# Fitting a minibinder to a RelE/ParE toxin

How can a small helical protein cover a greasy patch while accommodating the acidic and basic side chains around it? That is the problem posed by this site on a type II toxin-antitoxin system RelE/ParE family toxin from Desulfovibrionales.

Target sequence: MAGDDAAWAVGFTRRAEEDLRGIFAFLSENDGPDIAEAILEKFVRARDSLKELPDRGRIPPELQRVNILSYREIQVAPYRVIYQVNKAAREVYIHVVADGRRNFTELLRERLLMPPVSG

Starting 65-residue binder: MKSFKKYIKIIRKILEENKGKGVDPEMIERLLELAENNEEFLKSIAVYLKLVALINDGRERIRRR

Backbone model:
């Protein structure tokens, strides 16, 4: 892949932004800023890899089991990064960033498969 | 000693690049005053701003209707 002209645009949904803010608040408070910074750099590299290789991620097993094949994941251990590729727009949307030890079956159903709460 | 000055430079750069994009410059200045020369606190501020920059970069590159 060449430079920015050929790269995919990668962004975070509003819910994924909230995920990141919560993760980094927790890391800074409980593990200190050096560990938080190291993990942040891994997130930056992982996000940048999607600009060049948007299809590199596997289909989450929890979704594959129910024949939902439209999402992919990469890992920034211990976190899982769930995203979707829009080929027509050349865009990648990161939908979920969460600790991989959580119950992802419930998490992904709530985040990806339920309609937004409209109030 | 030199480490805390490095973080101040990083913080100032990111703040300038992202002002008006979900970062409150007055809040950051107050945090810098509270941190003084406390390197761990300065590192925490820098991590926060690097995260804001990551989020803002994605927003700027993706157009929505």
């Amino acid at each position: 892949m060449a430079g920015d002209d050929a790269a995919w645009a990668v962004g975070f949904t509003r819910r994924a932004e909230e995920d990141l803010r919560g993760i980094f608040a927790f890391l800074s408070e409980n593990d200190g800023p050096d560990i938080a910074e190291a993990i942040l750099e891994k997130f930056v590299r992982a996000r940048d890899s999607l600009k060049e290789l948007p299809d590199r991620g596997r289909i989450p097993p929890e979704l594959q089991r129910v024949n939902i094949l439209s999402y992919r994941e990469i890992q920034v251990a211990p976190y899982r990064v769930i995203y979707q590729v829009n080929k027509a727009a050349r865009e990648v949307y990161i939908h979920v960033v969460a600790d991989g030890r959580r119950n992802f079956t419930e998490l992904l159903r709530e985040r990806l498969l339920m309609p937004p709460v409209s109030g | 000693m030199k480490s805390f000055k490095k973080y101040i430079k990083i913080i100032r750069k990111i703040l300038e690049e992202n002002k008006g994009k979900g970062v409150d410059p007055e809040m950051i200045e107050r945090l810098l005053e509270l941190a003084e020369n406390n390197e761990e606190f300065l590192k925490s501020i820098a991590v926060y701003l690097k995260l804001v920059a990551l989020i803002n970069d994605g927003r700027e590159r993706i157009r929505r209707r």

Every structure and change in binding here is computed, not measured. Each round makes substitutions in the current lead, initially the starting binder, and they carry forward only if the variant becomes the lead. Residues belong to the binder unless identified as the target's.

## Round 1

Problem: What does K43Q+K50A+I55F+R61A do?

Solution: It is predicted to impair binding greatly. In the lead, K43 and K50 form salt bridges with target D34 and E37, while I55 rests against target E17 and R21. The variant cannot be placed reliably; lost charge pairs or a bulky ring at 55 could be responsible.

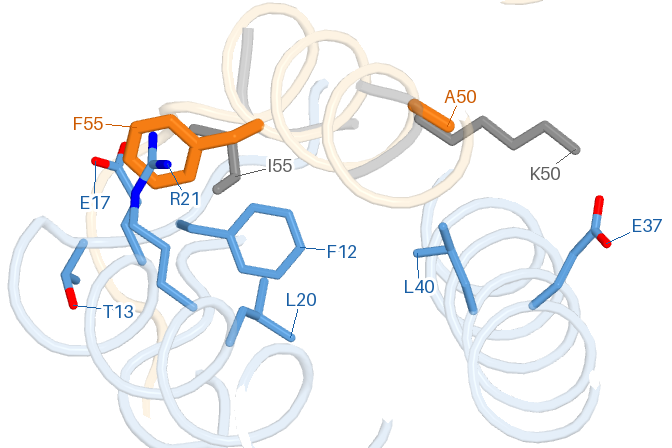
I55F and K50A overlaid on the earlier pose near target E17, R21 and E37, with old side chains gray, new ones orange and target residues blue. Each close-up shows one of several predicted models, with close polar atoms joined by dashes; the discussion ignores those that don't recur across predictions.

## Round 2

Problem: How does Y7N+Y48E+K50G+L54F fare?

Solution: A much weaker binder is expected. L54 originally lies against target F12, V44 and R47, but the variant's contacts are uncertain. Glycine at 50 cannot pair with target E37 and may loosen the binding helix, so the other substitutions cannot be judged separately.

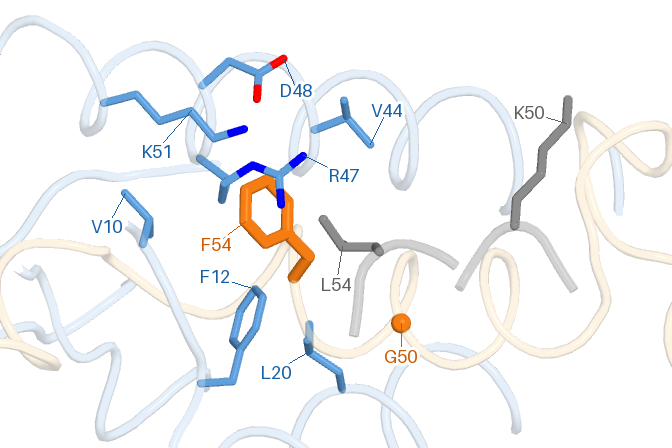
L54F and K50G overlaid on the earlier pose near target F12, V44 and R47.

## Round 3

Problem: What follows from K43R+Y48K+L54Q+R61N?

Solution: Predicted binding falls sharply, and no dependable pose emerges. Arginine preserves the charge at 43, whereas glutamine at 54 would bring a polar amide against nonpolar target F12 and V44, a plausible penalty.

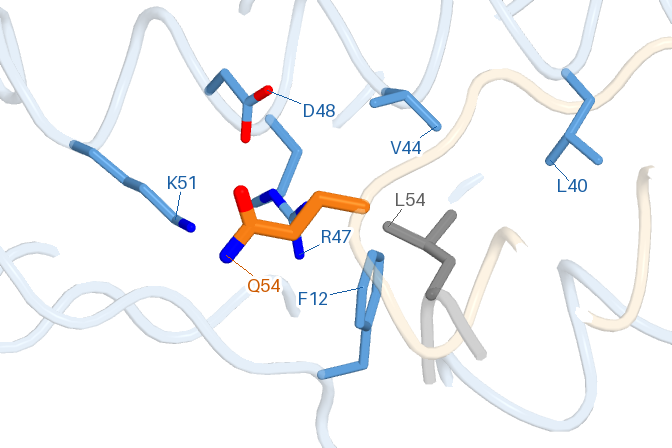
L54Q overlaid on the earlier pose near target F12, L40 and V44.

## Round 4

Problem: Does M27E+L32V+D57E change anything?

Solution: Binding is predicted to stay about the same, so the lead stands. Glutamate at 57, one carbon longer than aspartate, keeps the salt bridges to target R47 and K51. Positions 27 and 32 make no lasting target contact before or after.

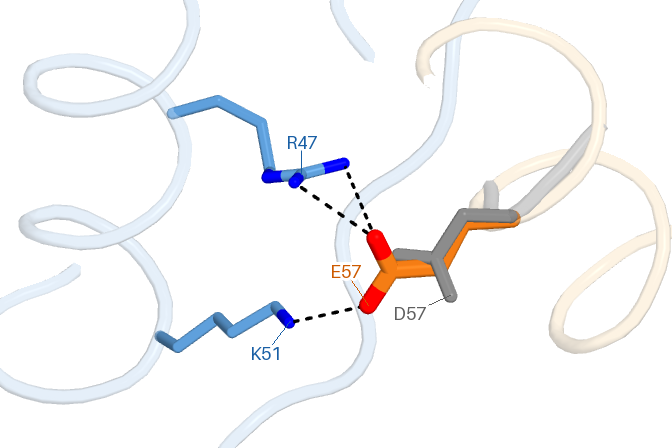
D57E beside target R47 and K51.

## Round 5

Problem: What about E36D+N37P+I45A+D57E?

Solution: This is expected to be a weaker binder. E57 again keeps its salt bridges and the other positions make no stable target contact, so contacts do not explain the loss. Proline at 37 or the smaller alanine at 45 might unsettle the binder's fold.

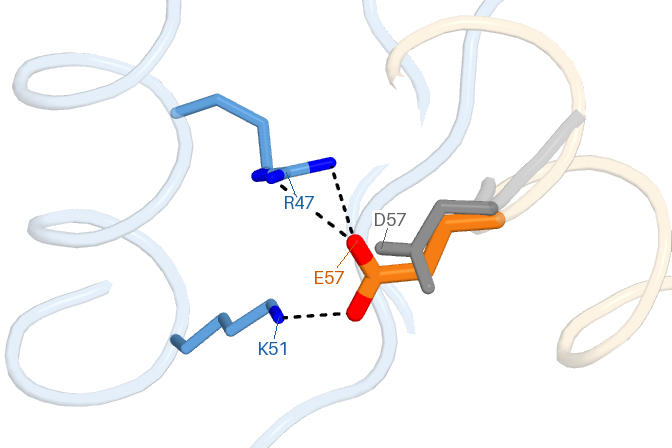
D57E with target R47 and K51.

## Round 6

Problem: How does E40D+D57G+R64K affect binding?

Solution: It is predicted to impair binding. Position 40 still touches target P33, and 64 loses only a glancing contact. Glycine at 57 gives up the salt bridges to target R47 and K51, probably outweighing a new hydrogen bond from the L54 backbone to target R47.

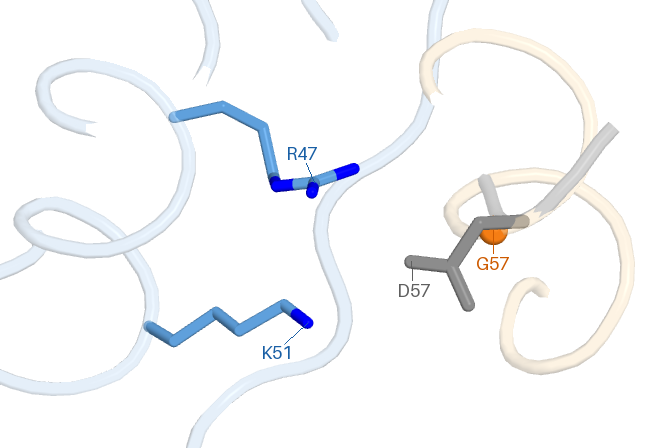
D57G beside target R47 and K51.

## Round 7

Problem: What is the effect of K43H+I55H+G58T+R59K?

Solution: A far weaker binder is expected, with no trustworthy placement. Mostly neutral histidine is a poor replacement for K43 opposite target D34, and it makes position 55 more polar. G58 grazes target V10, G11 and R47, where threonine may lack room.

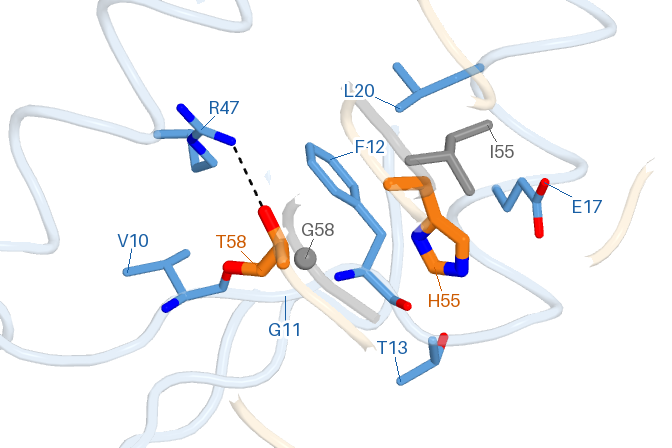
I55H and G58T near target V10, G11, E17 and R47.

## Round 8

Problem: How does V47L+V52A+R64Y compare with the lead?

Solution: It is expected to bind more weakly. L47 adds target P33 to valine's contacts with target A36 and E37, while 52 and 64 lose faint contacts. Elsewhere, R65 gains a salt bridge to target E91 and the L54 backbone a hydrogen bond to target R47. These contacts leave the decline unexplained.

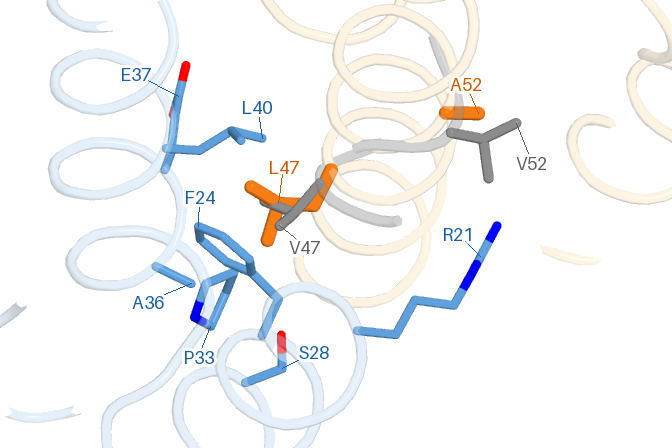
V47L and V52A near target R21, P33, A36 and E37.

## Round 9

Problem: What happens with E40L+I55R+D57A+R59M?

Solution: Binding is predicted to suffer severely, and the pose is unresolved. The variant removes the charges that pair D57 with target R47 and K51, and R59 with target E17. Arginine at 55 could also repel target R21.

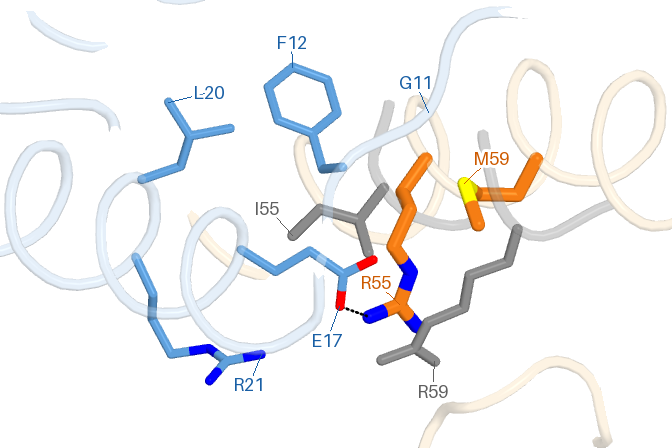
I55R and R59M near target E17, L20 and R21.

## Round 10

Problem: What does L51F+L54I+I55V+D57I do?

Solution: It is predicted to impair binding heavily, leaving no reliable pose. L51 originally fits against target L20, R21 and F24. Positions 51, 54 and 55 stay hydrophobic but change shape, which may spoil their fit, and 57 loses its charge.

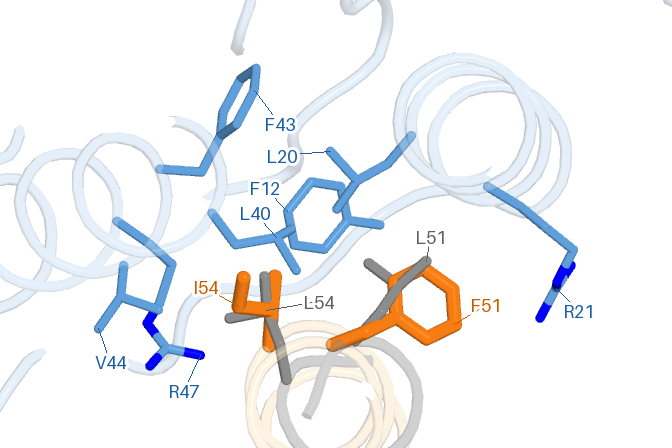
L54I and L51F near target F12, L20, R21 and V44.

## Round 11

Problem: How does F41K+L54F+R64F fare?

Solution: It is predicted to improve binding and becomes the current lead. F54 keeps leucine's contacts with target F12, V44 and R47 and also reaches target L20, L40 and F43, suggesting that the ring fills a hydrophobic pocket more completely.

Position 64 trades a brush with target R14 for packing against target T13 and Y93. Position 41 stays off the interface, and K50 loses contact with target L40. No substitution is isolated, but the loss in round 2, which included L54F, now seems attributable to its companions.

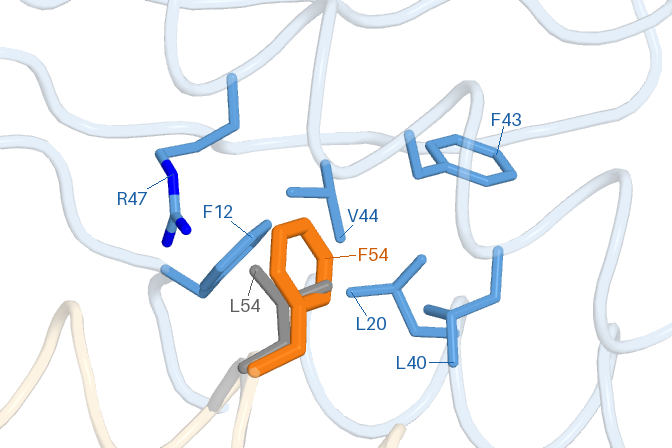
L54F among target F12, L20, L40, F43, V44 and R47.

## Round 12

Problem: What follows from S3T+F4N+A46L+R63P?

Solution: A stronger binder is expected, and it takes the lead. None of these positions had a lasting target contact, and only P63 gains one, lightly, with target E91. Contacts explain little here; proline might stiffen the tail, or L46 support the fold.

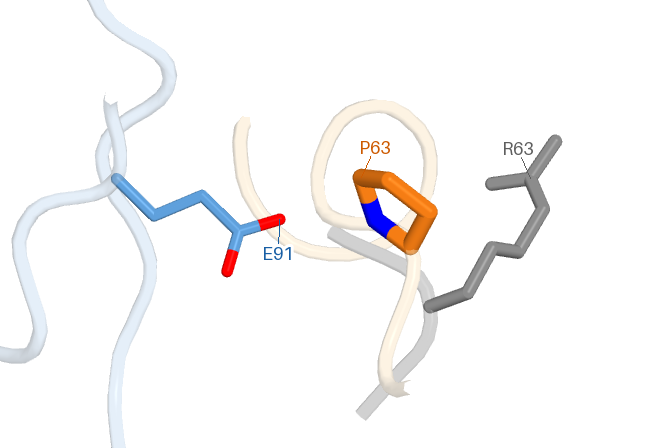
R63P beside target E91.

## Round 13

Problem: What is the effect of E40F+Y48W+I55P+D57E?

Solution: Predicted binding drops steeply, and the variant has no convincing placement. In the lead, I55 meets target E17, L20 and R21 from within the binding helix. Proline lacks the backbone hydrogen that a helix needs, making it a likely culprit.

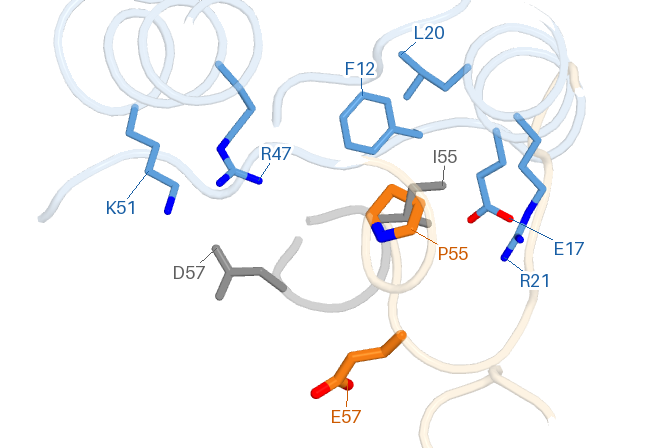
I55P and D57E overlaid on the earlier pose near target E17, R21, R47 and K51.

## Round 14

Problem: How does E40W+Y48E+D57Q compare with the lead?

Solution: It is expected to be a weaker binder. W40 reaches target G32 as well as P33, while 48 loses a slight contact with target R21. Neutral Q57 replaces the salt bridges to target R47 and K51 with a hydrogen bond to that arginine, suggesting that charge matters here.

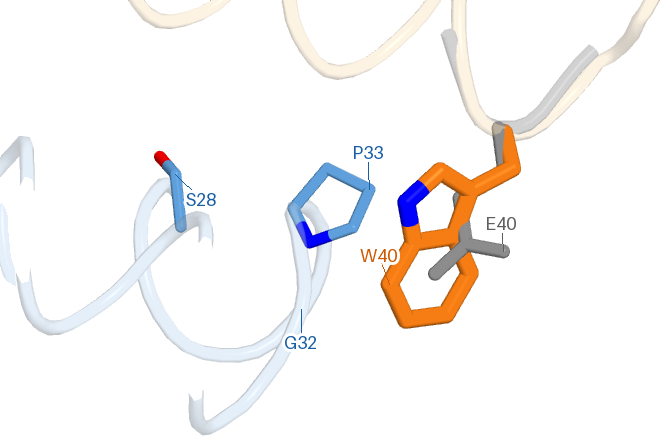
E40W near target S28, G32 and P33.

## Round 15

Problem: What happens with T3S+F54L+F64R?

Solution: These reversions are predicted to impair binding. Leucine at 54 no longer reaches target L40 and F43. R64 leaves target Y93 and pairs with target E17, but sits near positive target R14, while R59 nears target R21. Position 3 stays off the interface. The result supports the phenylalanines without separating their contributions.

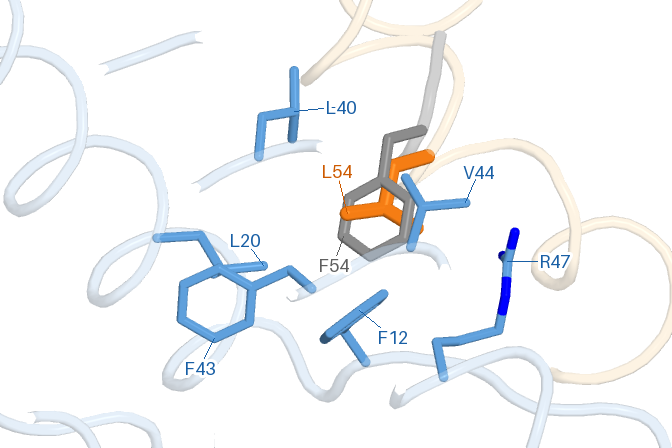
F54L among target F12, L40, F43 and V44.

## Round 16

Problem: What does K43L+V47R+Y48Q do?

Solution: A much weaker binder is expected, with its position uncertain. Leucine cannot keep K43's salt bridge to target D34. V47 nestles against target P33, A36 and E37, where arginine may be too long despite the nearby acid.

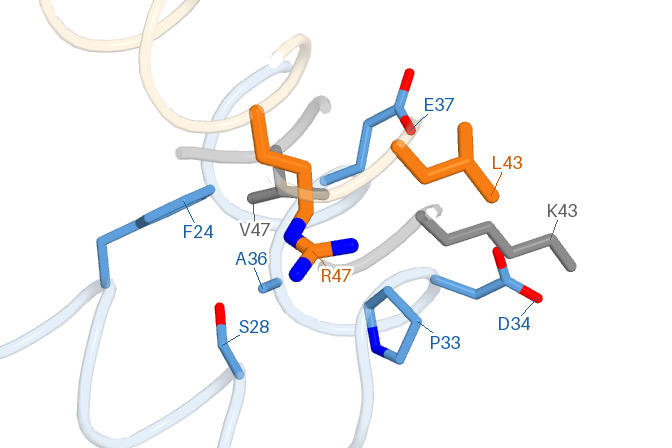
V47R and K43L near target P33, D34, A36 and E37.

## Round 17

Problem: How does E36K+N37D+D57E+R61A affect binding?

Solution: It is predicted to improve binding and becomes the current lead. E57 keeps the salt bridge to target R47 but loses that to target K51. Position 61, already brushing target A9, now also grazes target V10; 36 and 37 remain off the interface. R59 gains packing against target E17, though near positive target R14 and R21.

These mixed changes offer no clear cause. D57E also appears in unchanged and weaker variants, so it cannot simply take the credit.

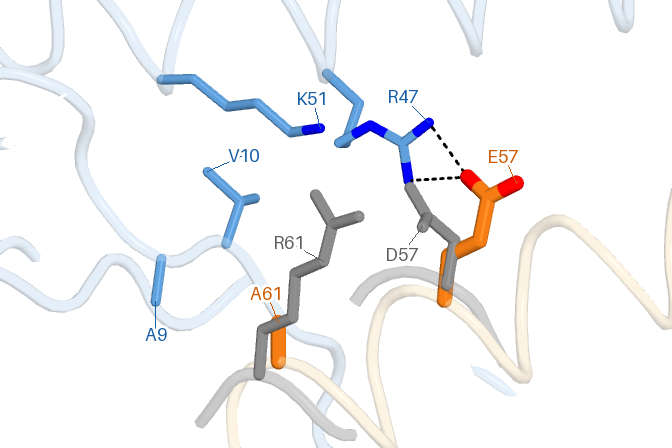
D57E and R61A near target A9, V10, R47 and K51.

## Round 18

Problem: What follows from I55V+E57P+R59Q+F64L?

Solution: It is predicted to impair binding greatly. Position 55 exchanges target R21 for target F12 and L20, and 64 shifts from target Y93 to target G11. P57 and Q59 lose the salt bridges to target R47 and E17; this, with proline's strain on the helix, plausibly explains the fall.

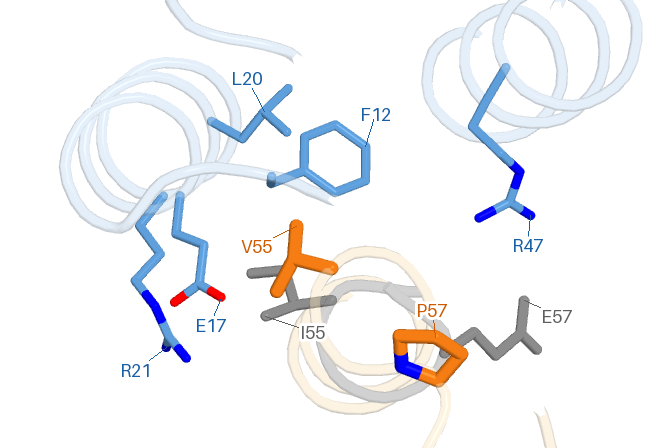
I55V and E57P near target F12, E17, L20 and R47.

## What this target wants

The best design comes from round 17 and also carries the substitutions of rounds 11 and 12. It is expected to be a far stronger binder than the start, and its interface is modelled with confidence.

Final sequence: MKTNKKYIKIIRKILEENKGKGVDPEMIERLLELAKDNEEKLKSILVYLKLVAFINEGREAIPFR

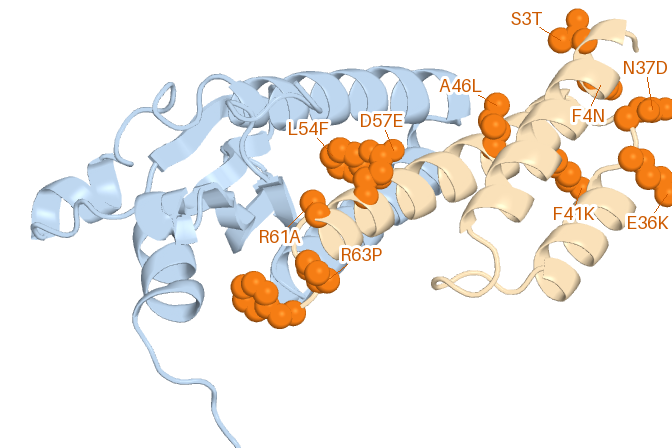
The final complex, with the target pale blue, the binder pale orange and side chains that differ from the start as orange spheres.

The predictions favor a helix with a hydrophobic face: compact V47, L51 against target L20 and F24, aromatic F54 reaching target F12, L40 and F43, and I55 against target E17 and R21. Beyond the helix, nonpolar I62 covers the target's strands around V10 and Y93.

Around that face they favor complementary charges: K43 and K50 for target D34 and E37, either acid at 57 for target R47, and R59 for target E17.

Because substitutions come in groups, individual preferences remain inferences. Still, every variant that replaces K43, K50, I55 or R59, enlarges V47, or removes the acid at 57 is predicted to bind more weakly. The predictions also favor avoiding a polar side chain at 54 and keeping new prolines and glycines out of the binding helix.